The target is a YprB ribonuclease H-like domain-containing protein from the Patescibacteria group.

Target sequence: MNKIIFDIETRNIFADVGSDNPADLDISVLSLYDYKTDKYYSFLQEDFDKMWPFFENADVLITFNGKHFDLPLLQKYAPFDLSRIKHLDIFQKVQESIGRKIGLDTIANQTLGEAKSANGLQAVAWWNEGKVDEIIKYCEKDVEVTKNVYEYAKENKILYFEDRNTKAKTEIKLNPETWEDRENSENDLFGSAGNNEPLTLF

Starting minibinder: NKNLTEEEKAKVQGIYADLAGYDYYADDEKYEEYEKLVEEFAEMARSGASYEELEEKAKKVKEKRTKYMDEFIL

Backbone model:
């Protein structure tokens, strides 16, 4: 089973493009970790022809929040349908478990003791300054953090975060034995009716 | 709101549907702040605000939405 973990940094932000659609943004760097070669790789847009074989040979794509962000954005560059590749989104698994939207930073900090030194807004600033090597370093670090969180969750069936209100280290119980065995537990649709309130004002 | 034409009411309803139908892309705290802003828009519309006032409020709510998405997602 070939697995890759990837993350994307952008050249611009949603505020710049006046949209909430990830496909309206532009990629600066994509970084991935490939389990087959045990190596990190980074690609700029001009290098994407060398990147696609990693996706084409992958049985599973692993991301944090890639369902709603990275994959919709990457699809506009891809010469094939990325949705055909099985996708494990850790952000989605956390949300399925506890009904909350928890960012990678607090999970990595509370689970692994890791602290991030930058964010995606800093990566946009680096692009504007021509500091591509800094973007690559940051993006590969995010891939490494995602990998470590994934592996911890697989082994321990749990992640942790700091609850913003209580300041307590809080458990996220997970079910990783089902992650790679089932396509789209979302298709079972239990509890999917949460957005059915009529959107009327008058 | 008697200060809106029927065409303006339809436009305001469309704006509200976009604001209120926004699905998340921010942490729980920022999402709660966003929901308060959407409710402020709705209350203005029910309380007789002009179309211009509602359009300006909607612009500010959308600016906060995109800022929160940028801070959370990026």
């Amino acid at each position: 089973m070939n697995k890759i973990i990837f993350d994307i940094e952008t050249r611009n932000i949603f505020a710049d493009v006046g949209s909430d659609n990830p496909a309206d943004l532009d990629i600066s760097v994509l970084s991935l970790y490939d389990y087959k070669t045990d190596k990190y790789y980074s690609f700029l847009q001009e290098d994407f022809d060398k990147m696609w074989p990693f996706f084409e040979n992958a049985d599973v794509l692993i991301t944090f929040n890639g369902k709603h962000f990275d994959l919709p954005l990457l699809q506009k560059y891809a010469p094939f349908d990325l949705s055909r590749i099985k996708h494990l989104d850790i952000f989605q698994k956390v949300q399925e478990s506890i009904g909350r939207k928890i960012g990678l930073d607090t999970i990595a900090n509370q689970t692994l003791g890791e602290a991030k030194s930058a964010n995606g807004l800093q990566a946009v600033a680096w692009w504007n300054e021509g500091k591509v090597d800094e973007i690559i370093k940051y993006c590969e670090k995010d891939v490494e953090v995602t990998k470590n969180v994934y592996e911890y969750a697989k082994e321990n069936k749990i992640l942790y975060f700091e609850d913003r209100n209580t300041k307590a280290k809080t458990e996220i119980k997970l079910n990783p034995e089902t992650w790679e065995d089932r396509e789209n537990s979302e298709n079972d649709l239990f509890g999917s009716a949460g957005n059915n309130e009529p959107l009327t004002l008058f | 709101n008697k200060n809106l034409t029927e065409e303006e009411k339809a436009k305001v309803q469309g704006i509200y549907a976009d604001l209120a139908g926004y699905d998340y892309y921010a942490d729980d705290e920022k999402y709660e702040e966003y929901e308060k802003l959407v409710e402020e828009f709705a209350e203005m519309a029910r309380s007789g605000a002009s179309y211009e006032e509602l359009e300006e409020k909607a612009k500010k709510v959308k600016e906060k939405r995109t800022k929160y998405m940028d801070e959370f997602i990026l």

All structures and binding effects described here are computed, not measured.

Problem: What is Leu74→Asp predicted to do to binding?

Solution: Very little, so the starting design remains the parent, the best design so far. Leu74, the binder's last residue, rests against target Ile13, Phe69 and Gly120 and shares a backbone hydrogen bond with Gly120. Asp loses all this but hydrogen-bonds to target Tyr138, which, with small gains elsewhere, may compensate.

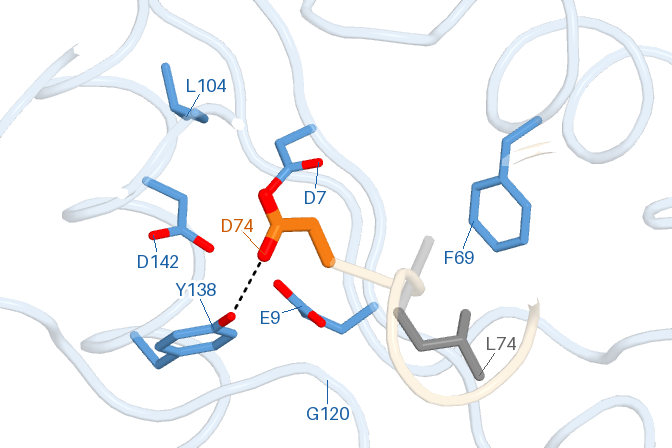
Leu74→Asp near target Phe69, Gly120 and Tyr138, with the old side chain gray, the new one orange and target residues blue. The close-ups each come from a single predicted structure, whose polar contacts are dashed; the text goes by what most predictions agree on, which may be fewer bonds.

Problem: With Asp70→His and Leu74→Lys together, does the binder become less sticky?

Solution: Yes, far less in the prediction. Asp70, in the binder's third helix, hydrogen-bonds to the backbone of target Phe14 and Ala15, a role His may fill poorly, while Lys brings charge to a hydrophobic contact. The mutant cannot be placed reliably, however, and neither mutation can be blamed alone.

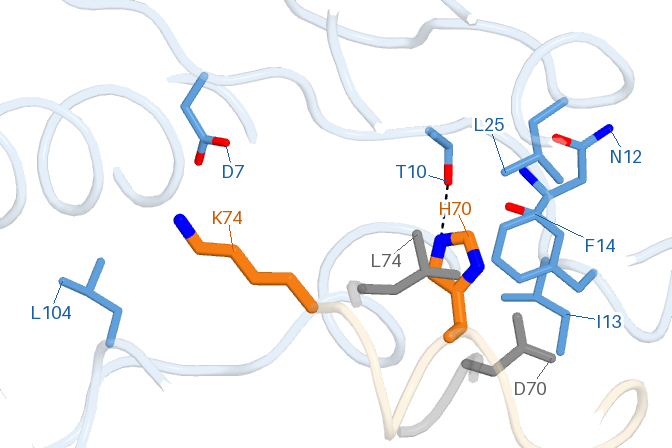
Asp70→His and Leu74→Lys, with target Thr10, Ile13 and Phe14.

Problem: After Asp70→Tyr, how well does this binder bind?

Solution: It is expected to bind far less well than the parent. Its position on the target is uncertain, so the new contacts are unknown. A small carboxylate is good at accepting backbone hydrogen bonds, and a bulky ring probably cannot reproduce those to target Phe14 and Ala15.

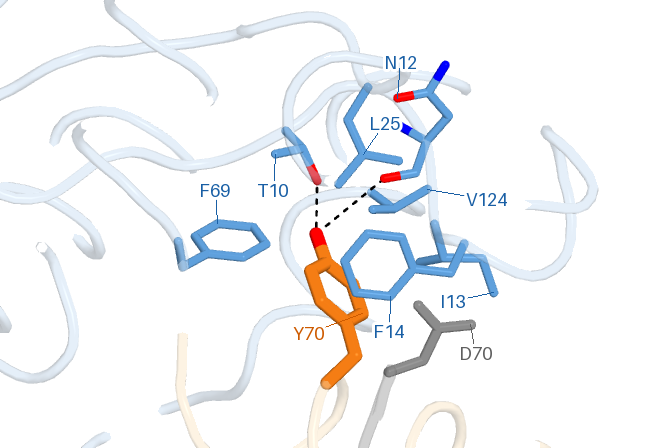
Asp70→Tyr, with target Asn12, Ile13 and Phe14.

Problem: You are considering ordering the Tyr24→Ala mutant. Does it bind better or worse than the parent?

Solution: Neither; predicted binding is about the same, and the parent stays. This binder loop position only grazes target Lys101 with either side chain, which suggests that the ring contributes little.

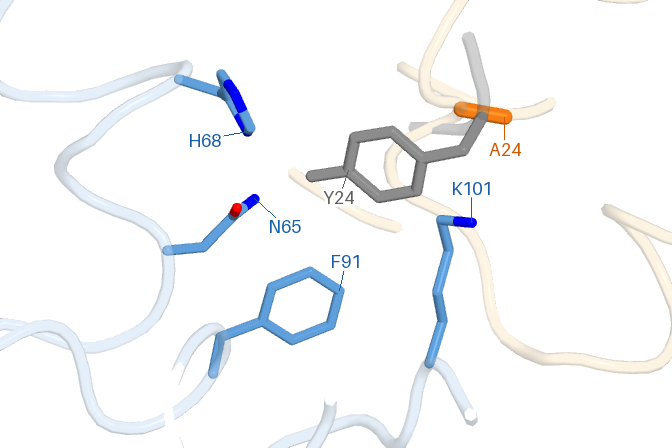
Tyr24→Ala, with target His68, Phe91 and Lys101.

Problem: What consequence does Lys9→Tyr have for binding?

Solution: Essentially none is predicted, and the mutation is not kept. From the binder's first helix, both residues lie against target Phe202. Lysine's hydrocarbon stem apparently serves that contact as well as an aromatic ring does.

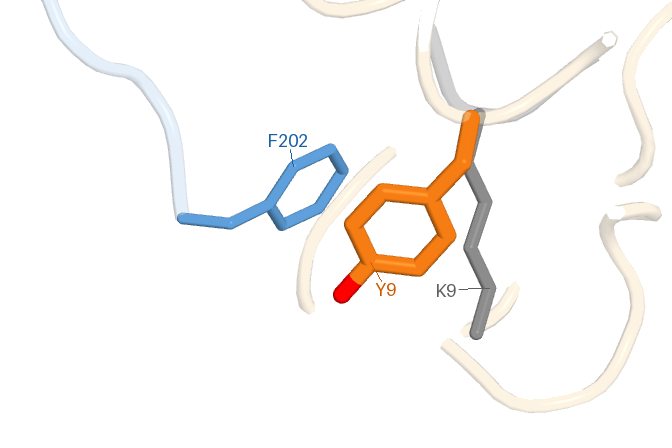
Lys9→Tyr beside target Phe202.

Problem: Does Gly21→Tyr make the binder less sticky?

Solution: No, it is modelled as about equally sticky, and the parent stays. Gly21, in the binder's first helix, skims target Leu199, while Tyr merely brushes target Asn195. The added ring seems to find no surface to settle on.

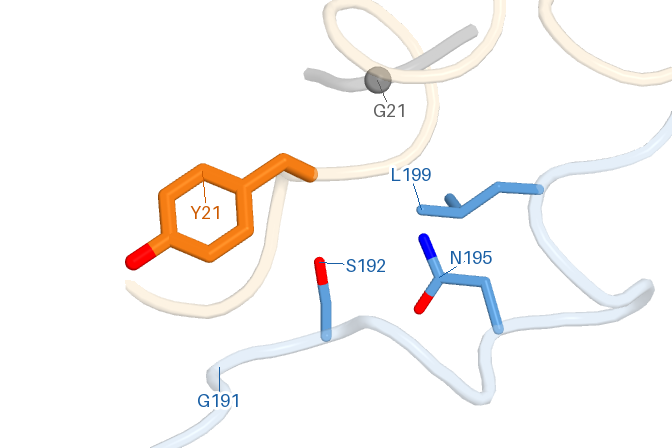
Gly21→Tyr, with target Asn195 and Leu199.

Problem: How well does the binder bind after Phe72→Asp?

Solution: About as well as before, by computation, so Phe stays. In the binder's third helix, Phe72 contacts target Phe91 and Gly103, whereas Asp has no lasting partner. The ring may be dispensable, or a new contact between binder Tyr31 and target Lys101 may offset its loss.

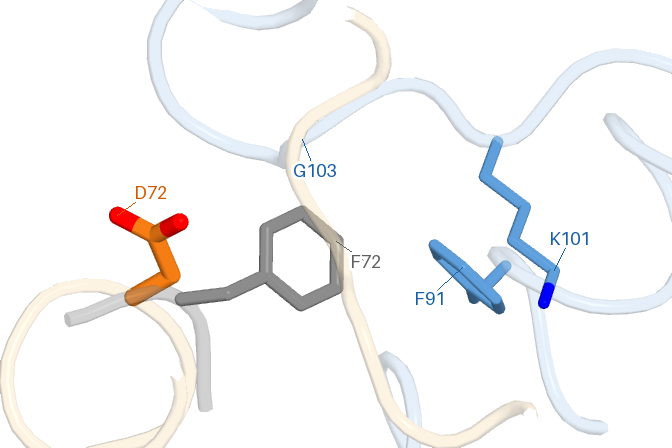
Phe72→Asp, with target Phe91, Lys101 and Gly103.

Problem: Suppose you order the Asp27→Lys mutant. Should it bind better or worse than the parent?

Solution: Worse; predicted binding drops. Asp27, in the binder's loop, forms a salt bridge with target Arg164. The mutant has no dependable bound structure, but reversing the charge plausibly turns that attraction into repulsion.

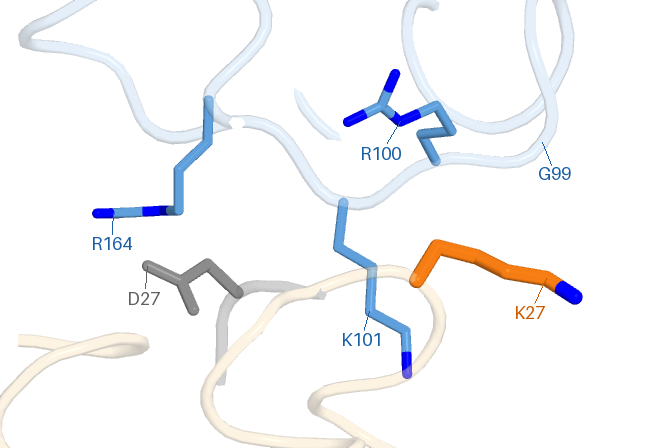
Asp27→Lys overlaid on the parent's pose, with target Arg100, Lys101 and Arg164.

Problem: What do Tyr24→Trp and Ile73→Tyr together do to binding?

Solution: Computed binding hardly changes, and neither is kept. Binder Trp24 gains a backbone hydrogen bond with target Lys101, while Tyr73, in the third helix, meets the same target residues as Ile, Phe14 and Phe69. Elsewhere, salt bridges rearrange and binder Tyr25 loses its hold on target His68, so gains and losses may cancel.

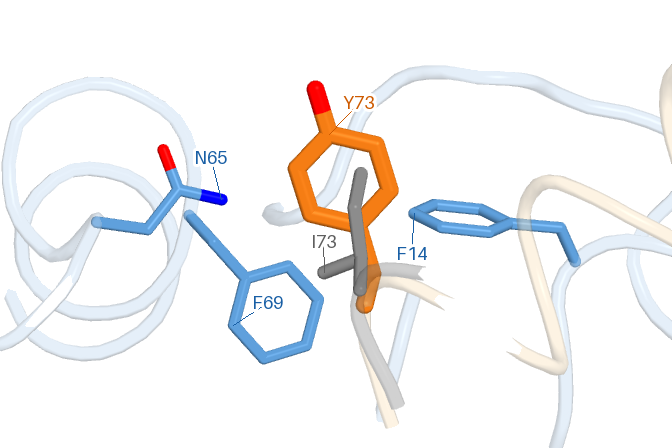
Ile73→Tyr, with target Phe14, Asn65 and Phe69.

Problem: With Tyr24→Leu and Leu74→Phe, does the binder become less sticky?

Solution: No, it is predicted to be far stickier, and this mutant becomes the parent. Binder Phe74 keeps leucine's contacts, including the backbone hydrogen bond with target Gly120, and also reaches target Thr10, Phe14 and Leu121. The larger ring appears to fill this mostly hydrophobic pocket more completely. Binder Leu24 still only grazes target Lys101, making Phe74 the likelier cause, although neither mutation is tested alone.

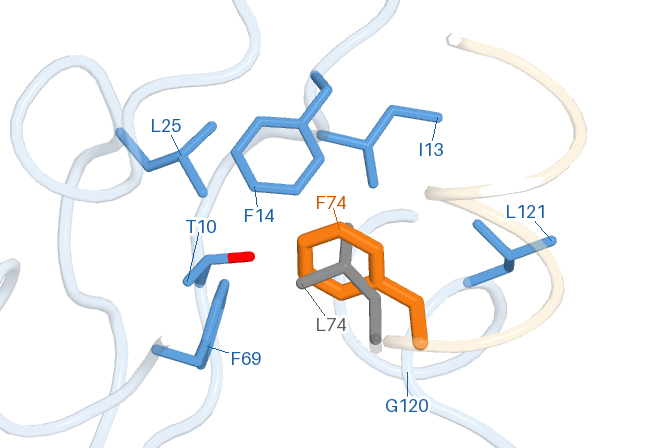
Leu74→Phe among target Thr10, Ile13, Phe14, Phe69, Gly120 and Leu121.

Problem: After Ala26→Leu, how well does the binder bind?

Solution: Far less well than its parent, the prediction says. Both residues at this binder loop position scarcely reach target Lys101, and the only contact change is a regained salt bridge between binder Arg65 and target Asp20. The contacts do not explain the drop; perhaps the loop cannot accommodate the extra bulk.

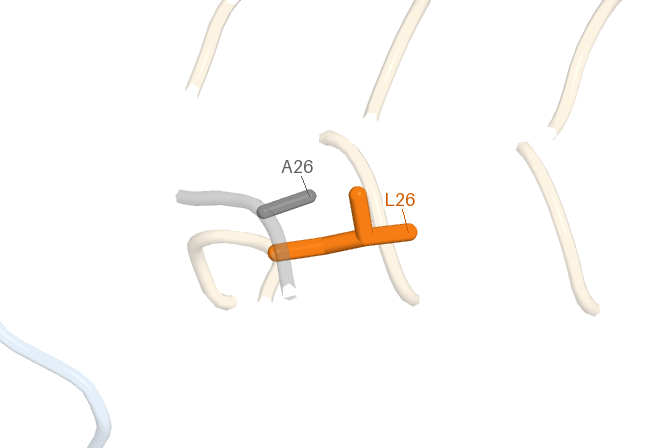
Ala26→Leu, with no target residue close enough to draw.

Problem: You are weighing an order for Asp28→Ser with Phe41→Met. Does this mutant bind better or worse than the parent?

Solution: Worse; modelled binding falls. Both positions lie in the binder's second helix. Ser28 gives up aspartate's salt bridge to target Arg100, and Met41 loses a marginal contact with target Leu201. The missing charge is a plausible cause, but replacing Phe41 could also disturb the binder's own packing.

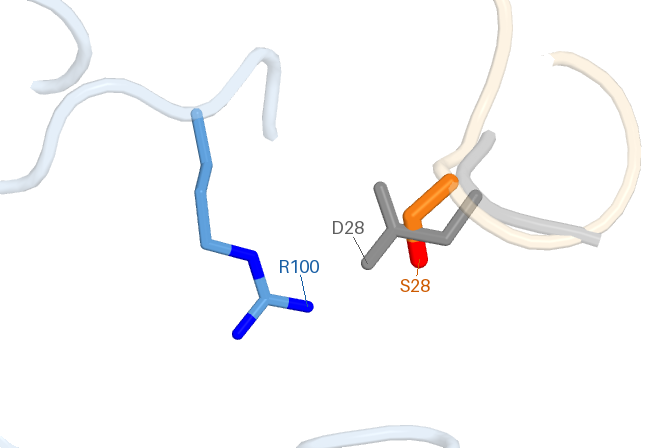
Asp28→Ser beside target Arg100.

Problem: What consequence do Tyr25→Leu and Glu29→Asp have for binding?

Solution: It is predicted to weaken. In the binder's loop, Leu25 keeps tyrosine's contacts with target Phe91 and Lys101 but misses His68. In the second helix, Asp29 forms a salt bridge with target Arg164, which Glu hardly reaches in the parent. Losing the broad ring may outweigh that gain, though the two effects are not separated.

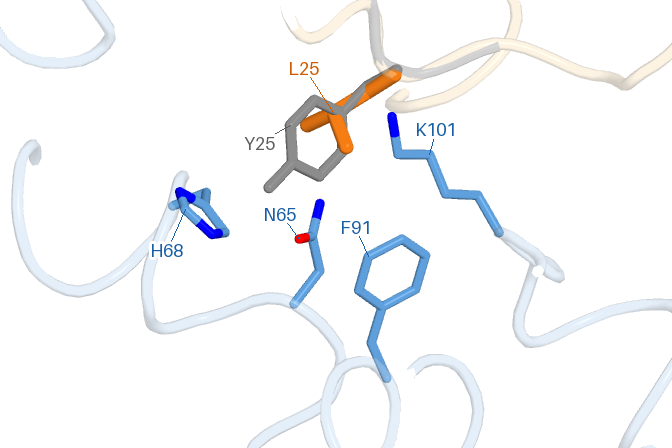
Tyr25→Leu, with target His68, Phe91 and Lys101.

Problem: Do Tyr16→Pro and Glu29→Ile make the binder less sticky?

Solution: Yes, much less, as computed. Binder Tyr16 lies along target Leu199, Thr200 and Leu201. Pro loses the Thr200 contact and, lacking a backbone NH, probably distorts the first helix. Binder Ile29 trades a faint contact with target Arg164 for one with Asn165 and removes a negative charge near a basic patch, so either mutation could contribute.

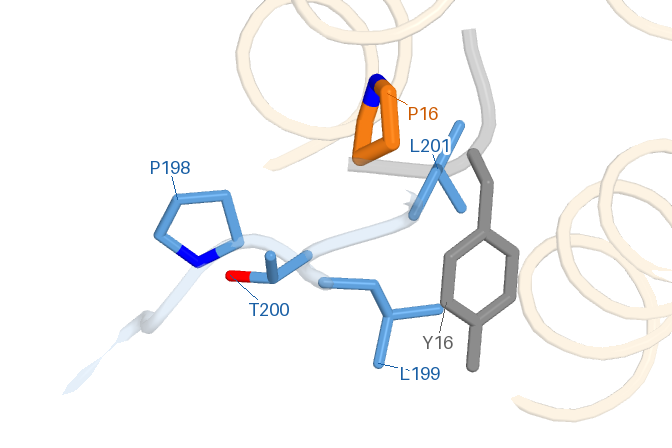
Tyr16→Pro, with target Leu199, Thr200 and Leu201.

Problem: How well does the binder bind after Thr66→Tyr?

Solution: It is expected to bind better than the parent, and the mutation is kept. From the binder's third helix, Thr66 touches target Phe14 and Ala15. Tyr retains both and extends along the target loop of Gly18, Ser19 and Asp20, hydrogen-bonding to the Gly18 backbone. A long ring with a polar tip seems well suited to a surface that passes from hydrophobic to polar.

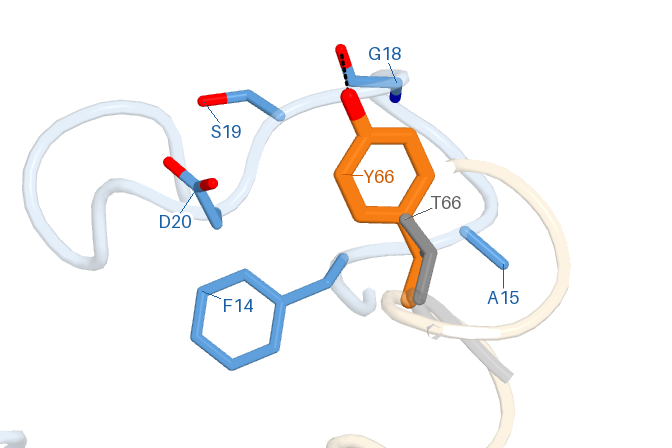
Thr66→Tyr, with target Phe14, Ala15, Gly18, Ser19 and Asp20.

The best design overall carries Tyr24→Leu, Thr66→Tyr and Leu74→Phe. Its interface is modelled with confidence, and it is predicted to bind far better than the starting design.

Final sequence: NKNLTEEEKAKVQGIYADLAGYDLYADDEKYEEYEKLVEEFAEMARSGASYEELEEKAKKVKEKRYKYMDEFIF

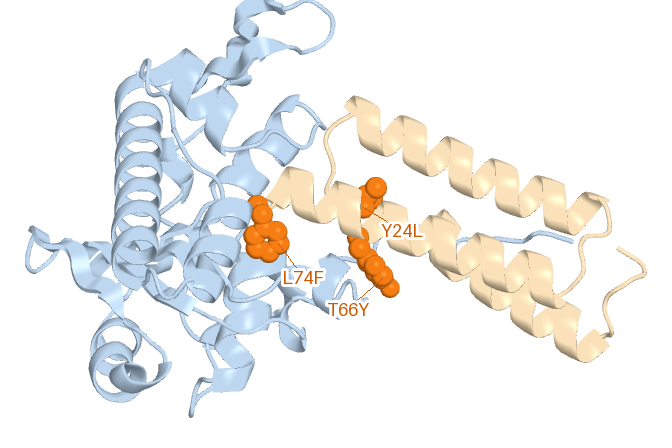
The final complex, with the target pale blue, the binder pale orange and side chains that differ from the start as orange spheres.

The predictions favor a binder that surrounds target Phe14 with well-fitted side chains: Phe74 in the hydrophobic pocket, Tyr66 along the neighboring loop, and Asp70 bonding to the target backbone. They also favor acidic residues at binder positions 27 and probably 28, facing target Arg164 and Arg100, with a small residue at 26 and probably an aromatic ring at 25. An intact first helix appears useful for holding binder Val12, Gln13 and Tyr16 against the target's tail, Leu199 to Phe202.

Binder positions 9, 21, 24, 72 and 73 tolerate the substitutions tried, and added aromatic bulk there brings no evident predicted gain. The changes to avoid are a ring in place of Asp70, a positive charge at 27, bulk at 26 and, most likely, proline within the first helix.